Engineer: The binder, a nanobody, covers a patch of short strands and neighbouring loops on a hypervirulence associated TUDOR domain-containing protein from Dikarya.

The target sequence is: MCDNKVTDKHENVINPGDYVGTKIRGGMHEGHVEEIIMDQKRAEEVAVKNPPKVRFKNKNGKMVAHNPSTLEINDTQ

The starting binder is: EVQLLESGGGEVQPGGSLRLSCAASGFEFDGARLHWYRQAPGKQREWVSTILYDGTAFYAESVKGRFTISRDNAKNTLYLQMSSLRAEDTAVYYCARRNKDLGGRPVWGQGTLVTVKP

The predicted pose of the binder on its target:
């Protein structure tokens, strides 16, 4: 199983451009997926731990990364 | 109900170009995120490109610089302009939209075949 597919909490495949969200301590992180990080080399380059991670820009402009299984794709638009 | 109808596939030589179209109905096209996927023989379906409602586009690394996704909201039509085609681009191409009534799973068209032959 060496493909680049990751899924959200509802088992939907997450791709760049999907709008995702997750609750965090004190609020919510949400935004459009910019990158899915699958390997340790790339994870080190962007300073994230324990791939796979889904990387997106939050509403405040800060780049964040979360486990795919904690995210929910929002397709209500 | 959501309907998606792909067209524009065909045979093309390496280095050639094709434009795929996807006629859409049954949802608010102007506000939707829209996707292209492809499936080569014997392989899993893979994501190709996504376009947001405002025209912002995302591409799989394998197609960046060669494919352009676009939309025409007046015609409810999604496009994929493919150029510099390679043999590995041979696949059935699908347009897709996620459907909240299916728990966010994609709704697919029937697909259109693109064959890149010498």
């Amino acid at each position: 199983m060496c493909d680049n597919k990751v899924t959200d909490k509802h088992e939907n495949v997450i791709n760049p451009g999907d709008y995702v969200g997750t609750k965090i301590r004190g609020g919510m992180h949400e935004g459009h997926v910019e990158e899915i990080i699958m390997d340790q080399k790339r994870a080190e380059e962007v300073a994230v731990k324990n791939p796979p991670k889904v990387r997106f820009k939050n509403k405040n402009g800060k780049m964040v990364a979360h486990n795919p299984s904690t995210l929910e794709i929002n397709d209500t638009q | 109900e959501v309907q998606l109808l792909e067209s524009g596939g065909g045979e093309v030589q390496p280095g050639g170009s094709l434009r795929l179209s996807c006629a859409a109905s049954g949802f608010e096209f102007d506000g939707a995120r829209l996707h292209w996927y492809r499936q080569a023989p014997g392989k899993q379906r893979e994501w190709v490109s996504t376009i947001l409602y405002d025209g912002t586009a995302f591409y799989a690394e394998s197609v960046k610089g060669r494919f352009t996704i676009s939309r025409d909201n007046a015609k409810n039509t999604l496009y994929l302009q493919m150029s510099s085609l390679r043999a590995e681009d041979t696949a059935v191409y699908y347009c897709a939209r996620r459907n909240k009534d299916l728990g966010g799973r994609p709704v697919w068209g029937q697909g259109t075949l693109v064959t890149v032959k010498p």

How do they meet?

Analyst: Every structure and binding effect here is computed rather than measured, and numbering is sequential along each chain, without an antibody scheme. Binder W47, T50, L52 and F58 cover target N15, P16 and G17. Binder R33 and R98 form salt bridges with target D75 and D18, respectively. Each step is compared with the reference, the best design so far.

Engineer: What does R to K at position 98, in the binder's CDR3, do?

Analyst: Predicted stability is about the same, so R98 stays. Lysine keeps the salt bridge to target D18 and the hydrogen bond to the V13 backbone, trading contact with I73 and D75 for a bond to N15.

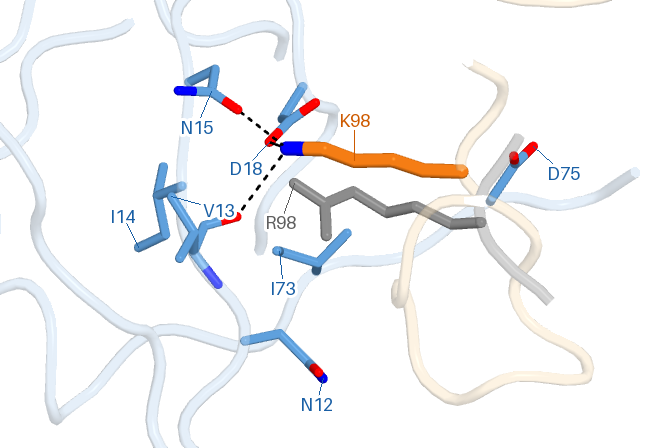
R to K at position 98 near target V13, N15 and D18, with the old side chain gray, the new one orange and target residues blue. The close-ups each come from a single predicted structure, whose polar contacts are dashed; the text goes by what most predictions agree on, which may be fewer bonds.

Engineer: And G to N at position 104, also in CDR3?

Analyst: That is predicted to stabilize the complex greatly, and it becomes the reference. Glycine only grazes target N12, whereas asparagine lies against target I73 and hydrogen-bonds to its backbone, plausibly anchoring the loop. Binder R105 also gains a bond to target N12, and binder R33 one to target H32.

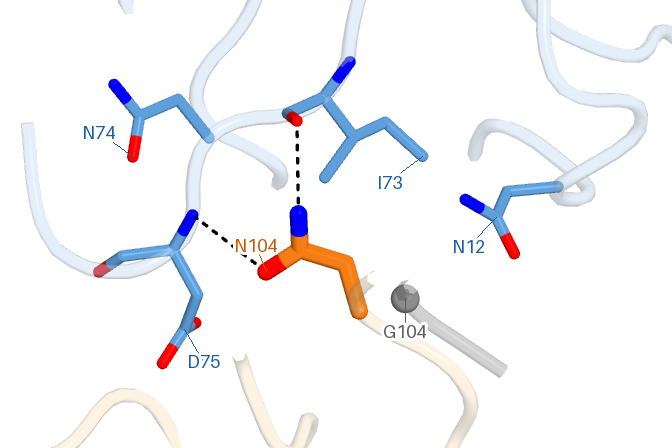
G to N at position 104, with target N12 and I73.

Engineer: What about A to S at position 32, in CDR1?

Analyst: The prediction is essentially unchanged, and alanine stays. It has no steady target contact, and serine merely brushes target Q77.

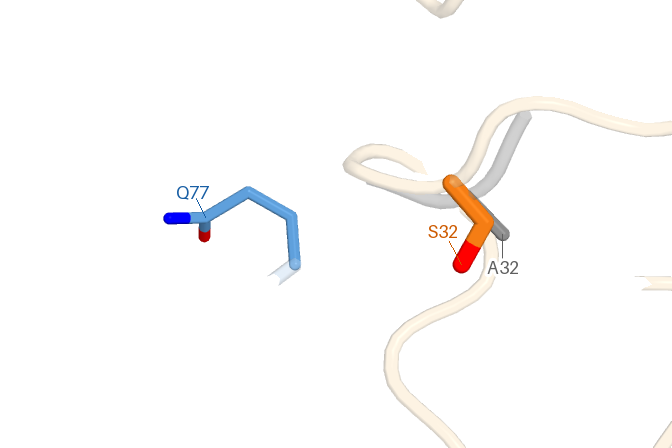
A to S at position 32, with target Q77.

Engineer: Suppose the next step is N to R at position 104.

Analyst: It is predicted to destabilize the complex sharply, so N104 remains. Arginine keeps both contacts with target I73 and adds a salt bridge to D75, but binder R33 loses its own bridge to that aspartate and its contacts with target H32. The two arginines may compete for one acid.

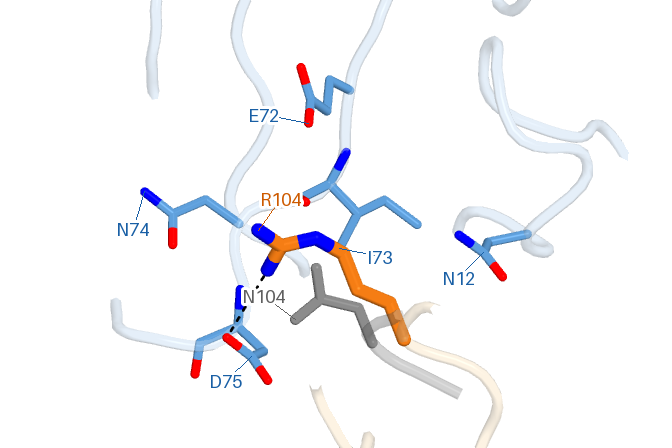
N to R at position 104, with target I73 and D75.

Engineer: How does F to W at position 58, in CDR2, fare?

Analyst: Modelled stability holds level, and F58 is kept. Tryptophan still covers target P16 and G17, reaches H32, and hydrogen-bonds to E34 and the V33 backbone. Binder L52 loses contact with target G17, which may offset some of the gain.

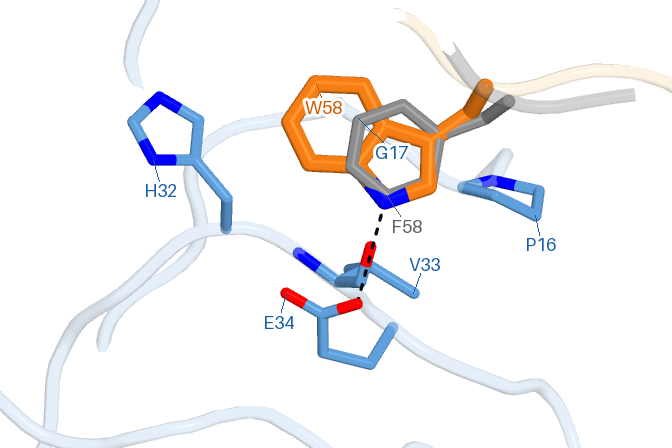
F to W at position 58, with target P16, G17, H32, V33 and E34.

Engineer: What of R to K at position 98 on the present reference?

Analyst: This time it is predicted to destabilize the complex, and is dropped. Lysine retains only the bridge to target D18, losing V13, I73 and D75, while binder G103 loses its bond to target N12. The effect of a change evidently depends on the surrounding loop.

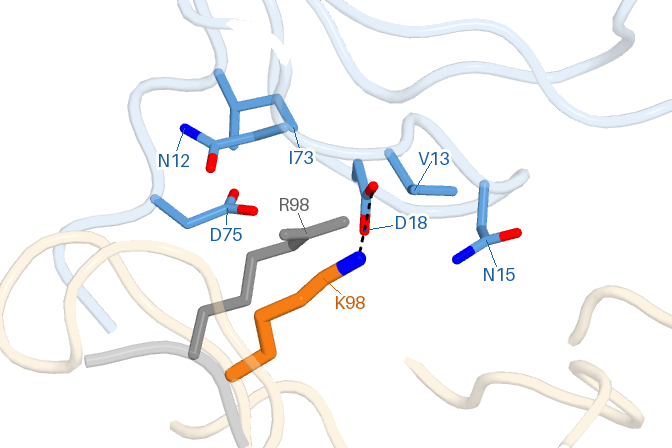
R to K at position 98, with target V13, D18, I73 and D75.

Engineer: And R to I at position 33, in CDR1?

Analyst: Isoleucine is predicted to stabilize the complex and enters the reference. Arginine's hydrogen bond to target H32, bridge to D75 and contact with Y19 give way to simple packing against H32 and D75. A compact nonpolar side chain may cost less to immobilize and strip of water.

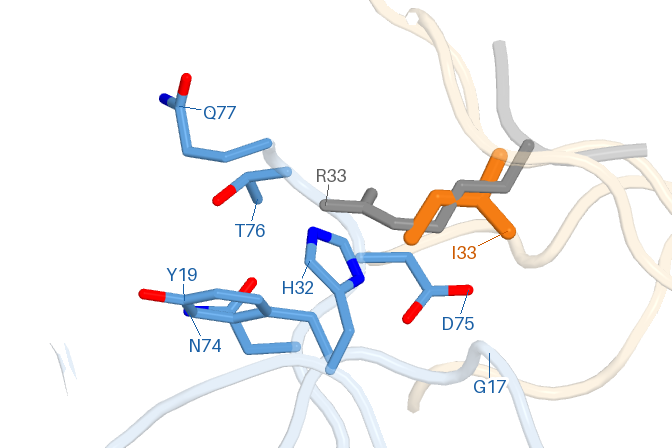
R to I at position 33, with target Y19, H32 and D75.

Engineer: Take I to F at position 33 with K to N at position 100, in CDR3.

Analyst: Together they are predicted to destabilize the complex severely, and neither is kept. In the reference, I33 touches target H32 and D75, and K100 touches target T76. The variant cannot be placed reliably, so its contacts offer no explanation.

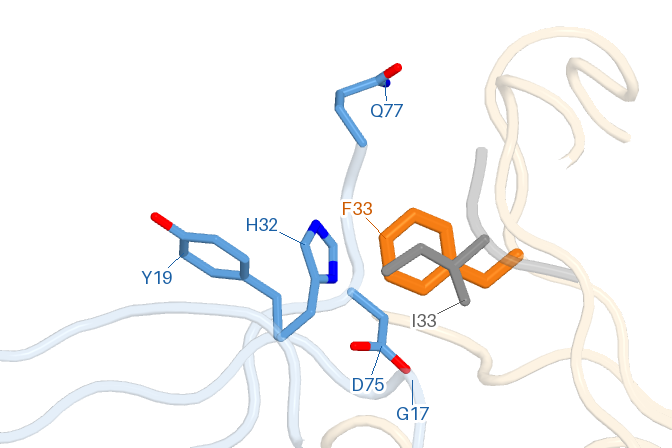
I to F at position 33, with target H32 and D75.

Engineer: What happens with E to T at position 28, in CDR1?

Analyst: Predicted stability hardly moves, so E28 stays. Glutamate has no steady contact here. Threonine touches target Q77 and bonds to it through its own backbone, but that chain end may be too mobile to matter.

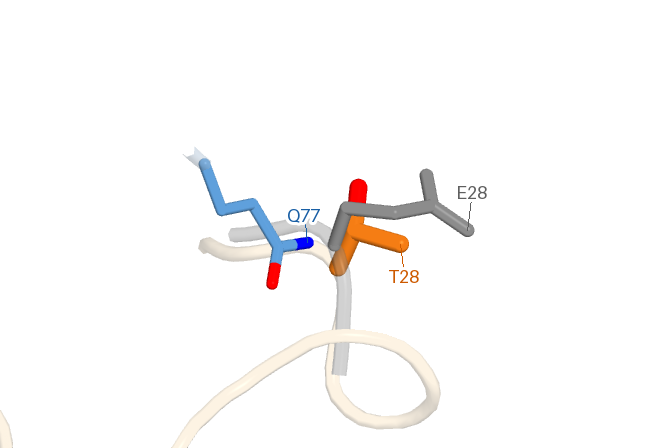
E to T at position 28, with target Q77.

Engineer: And A to S at position 32, now beside binder I33?

Analyst: Again the change is predicted to be neutral and is left out. Neither residue makes a lasting target contact.

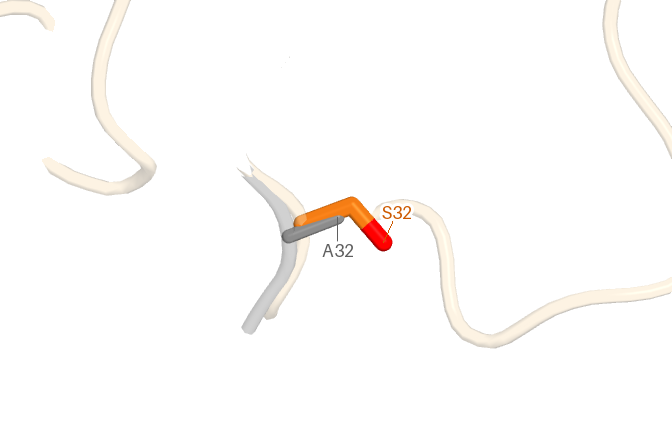
A to S at binder position 32.

Engineer: How about F to Y at position 58?

Analyst: The complex is expected to be about as stable, and the reference stands. Both rings rest on target P16 and G17, and the added hydroxyl finds no steady partner.

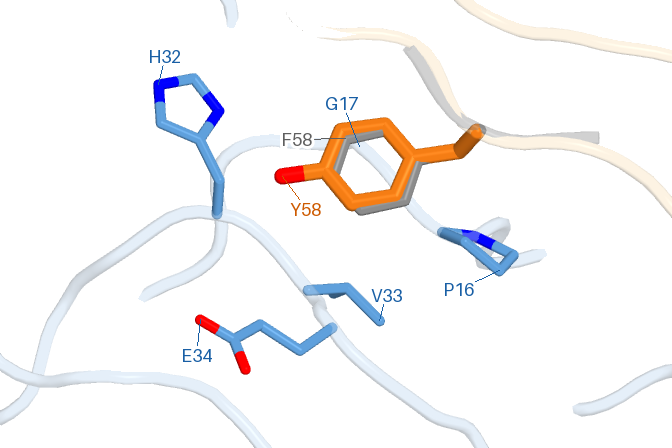
F to Y at position 58, with target P16 and G17.

Engineer: Next is L to N at position 52, in CDR2.

Analyst: That is predicted to destabilize the complex, so leucine stays. Asparagine still touches target H32 and adds a hydrogen bond to it, but loses G17. Glycine leaves the strand's backbone exposed, and nonpolar cover there seems worth more than the new bond.

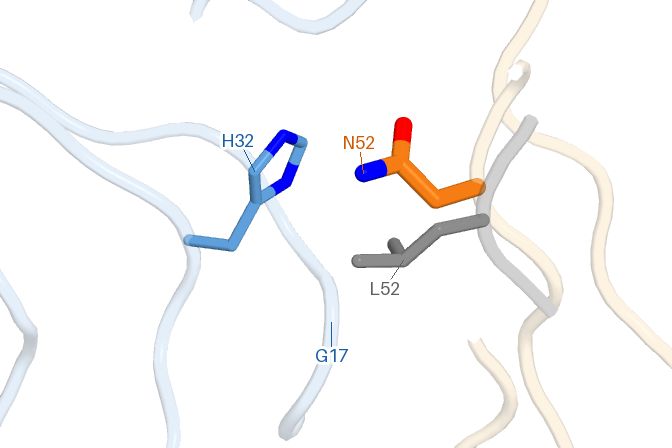
L to N at position 52, with target G17 and H32.

Engineer: What about F to Y at position 58 plus N to L at position 104?

Analyst: The pair is predicted to destabilize the complex greatly and is discarded. Tyrosine adds contact with target E34. Leucine still touches target I73 but cannot hydrogen-bond through its side chain, and binder R105 loses its bond to the target H10 backbone. Since tyrosine alone is neutral, leucine is the likelier cause.

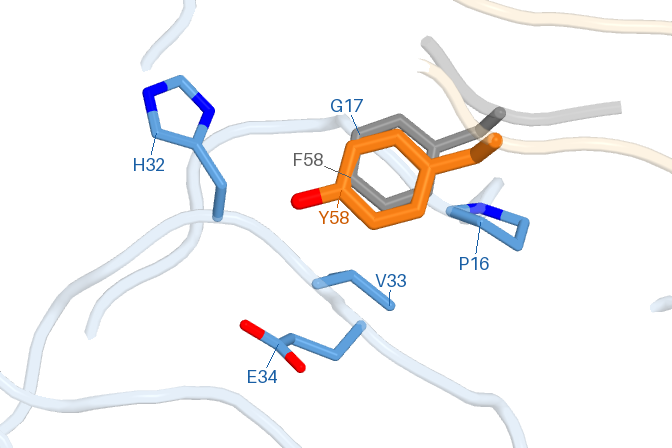
F to Y at position 58, with target P16, G17 and E34.

Engineer: And N to L at position 104 with R to L at position 105, both in CDR3?

Analyst: They are predicted to destabilize the complex heavily, so both are dropped. Leucines cannot supply the reference's side-chain hydrogen bonds to target I73, H10 and N12. That may be the reason, but no dependable binding arrangement emerges to show it.

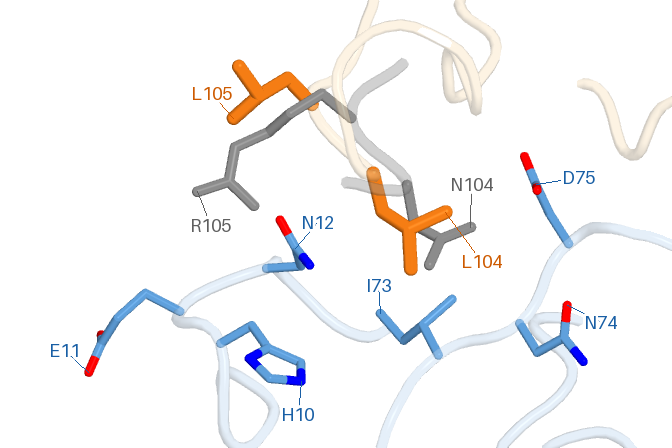
N to L at position 104 and R to L at position 105, with target H10, N12 and I73.

Engineer: Consider L to Y at position 52 with N to Y at position 104.

Analyst: This step is predicted to destabilize the complex strongly, leaving the reference in place. Bulky rings replace the leucine on target G17 and H32 and the asparagine on target I73. Crowding is possible, but the variant's placement is too uncertain to tell.

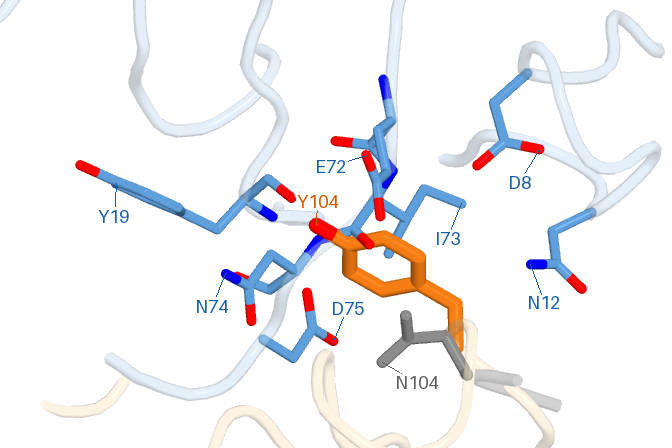
N to Y at position 104, laid onto the earlier design's pose, with target N12, I73 and D75.

Engineer: What about F to Y at position 58 with R to L at position 105?

Analyst: The combination is predicted to destabilize the complex and is not kept. Tyrosine again reaches target E34, while leucine loses arginine's hydrogen bonds to target H10 and N12 and scarcely meets N12. That loss is the more probable cause.

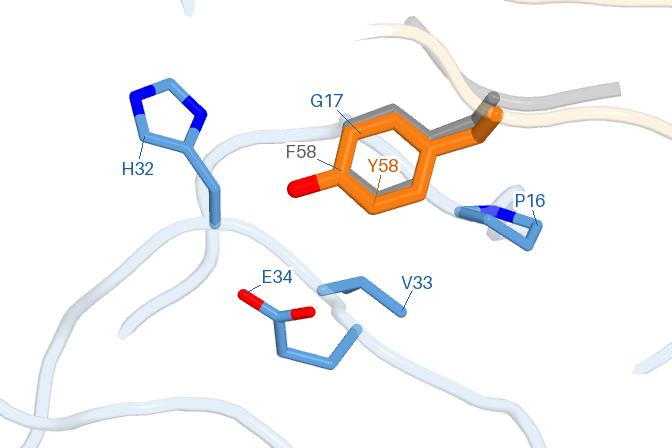
F to Y at position 58, beside target P16, G17 and E34.

Engineer: And R to G at position 105 alone?

Analyst: Glycine is predicted to destabilize the complex greatly, so arginine stays. The position loses its hold on target H10 and N12 along with its positive charge, and glycine may also loosen the loop.

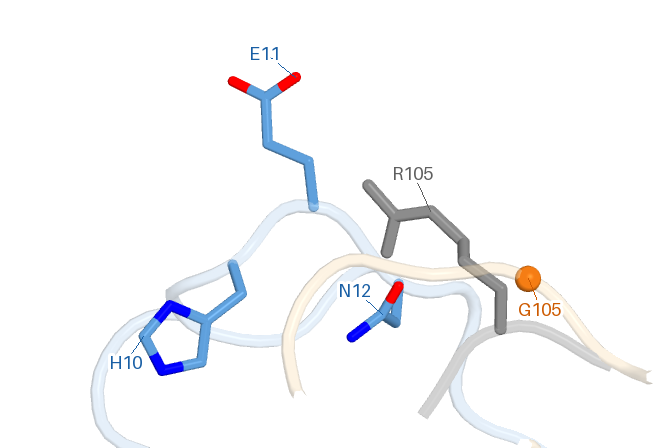
R to G at position 105, with target H10, E11 and N12.

Engineer: How do K to H at position 100 and G to H at position 103 fare in CDR3?

Analyst: They are predicted to destabilize the complex severely, and neither carries forward. Position 100 still touches target T76, but position 103 loses its backbone bond to target N12, and binder R105 loses its hydrogen bonds too. The loop may need glycine's flexibility at 103, though this step does not isolate it.

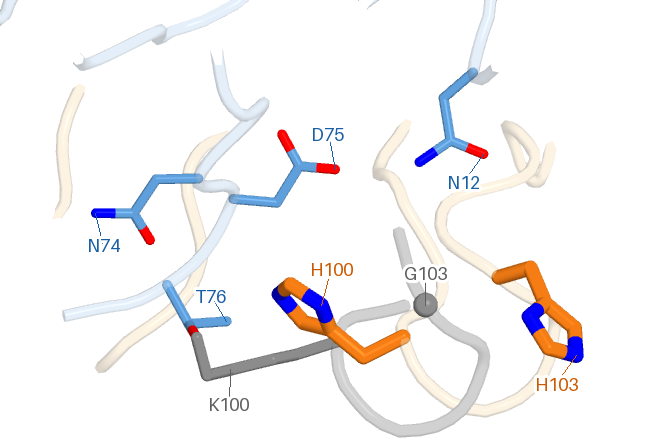
K to H at position 100 and G to H at position 103, with target N12 and T76.

Engineer: What about H to K at position 35, in CDR1, with R to K at position 105?

Analyst: These are predicted to stabilize the complex, and both join the reference. Histidine only skims target D18 and D75, whereas K35 forms a salt bridge with D18 and touches and hydrogen-bonds to target N15. K105 keeps the charge but gives up the bonds to target H10 and N12. Elsewhere, the binder's R45 backbone bonds to target K5, and binder I33 leaves target H32. K35 may outweigh the losses, but neither change appears alone.

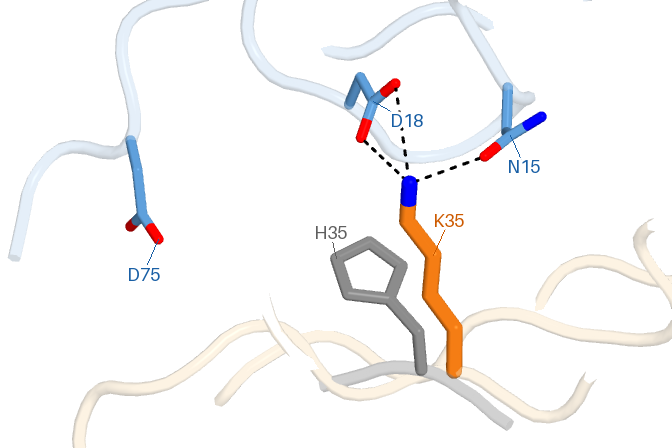
H to K at position 35, with target N15, D18 and D75.

Engineer: Which design is best overall?

Analyst: That last reference, with R to I at position 33, H to K at position 35, G to N at position 104 and R to K at position 105. Together these are predicted to stabilize the complex greatly relative to the start, with moderate confidence in the modelled interface.

Its sequence is: EVQLLESGGGEVQPGGSLRLSCAASGFEFDGAILKWYRQAPGKQREWVSTILYDGTAFYAESVKGRFTISRDNAKNTLYLQMSSLRAEDTAVYYCARRNKDLGNKPVWGQGTLVTVKP

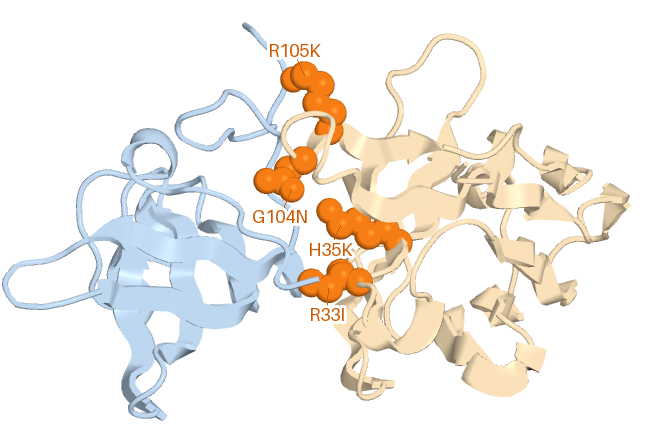
The whole final complex, with the target pale blue, the binder pale orange and side chains that differ from the start as orange spheres.

Engineer: So what does this target want from a binder?

Analyst: The predictions favor nonpolar cover over target P16 and G17, from binder W47, L52 and an aromatic ring at 58. They favor positive charge at target D18, from binder R98 and probably K35. In CDR3, they prefer asparagine at 104, bonded to the target I73 backbone, and apparently glycine at 103 and a basic residue at 105. At binder position 33, isoleucine does better than arginine.

They argue against asparagine at 52, arginine at 104 and glycine at 105. Paired changes also cast doubt on leucine or tyrosine at 104 and leucine at 105. Extra hydrogen bonds or salt bridges need not improve predicted stability, especially when neighbouring contacts are lost in exchange.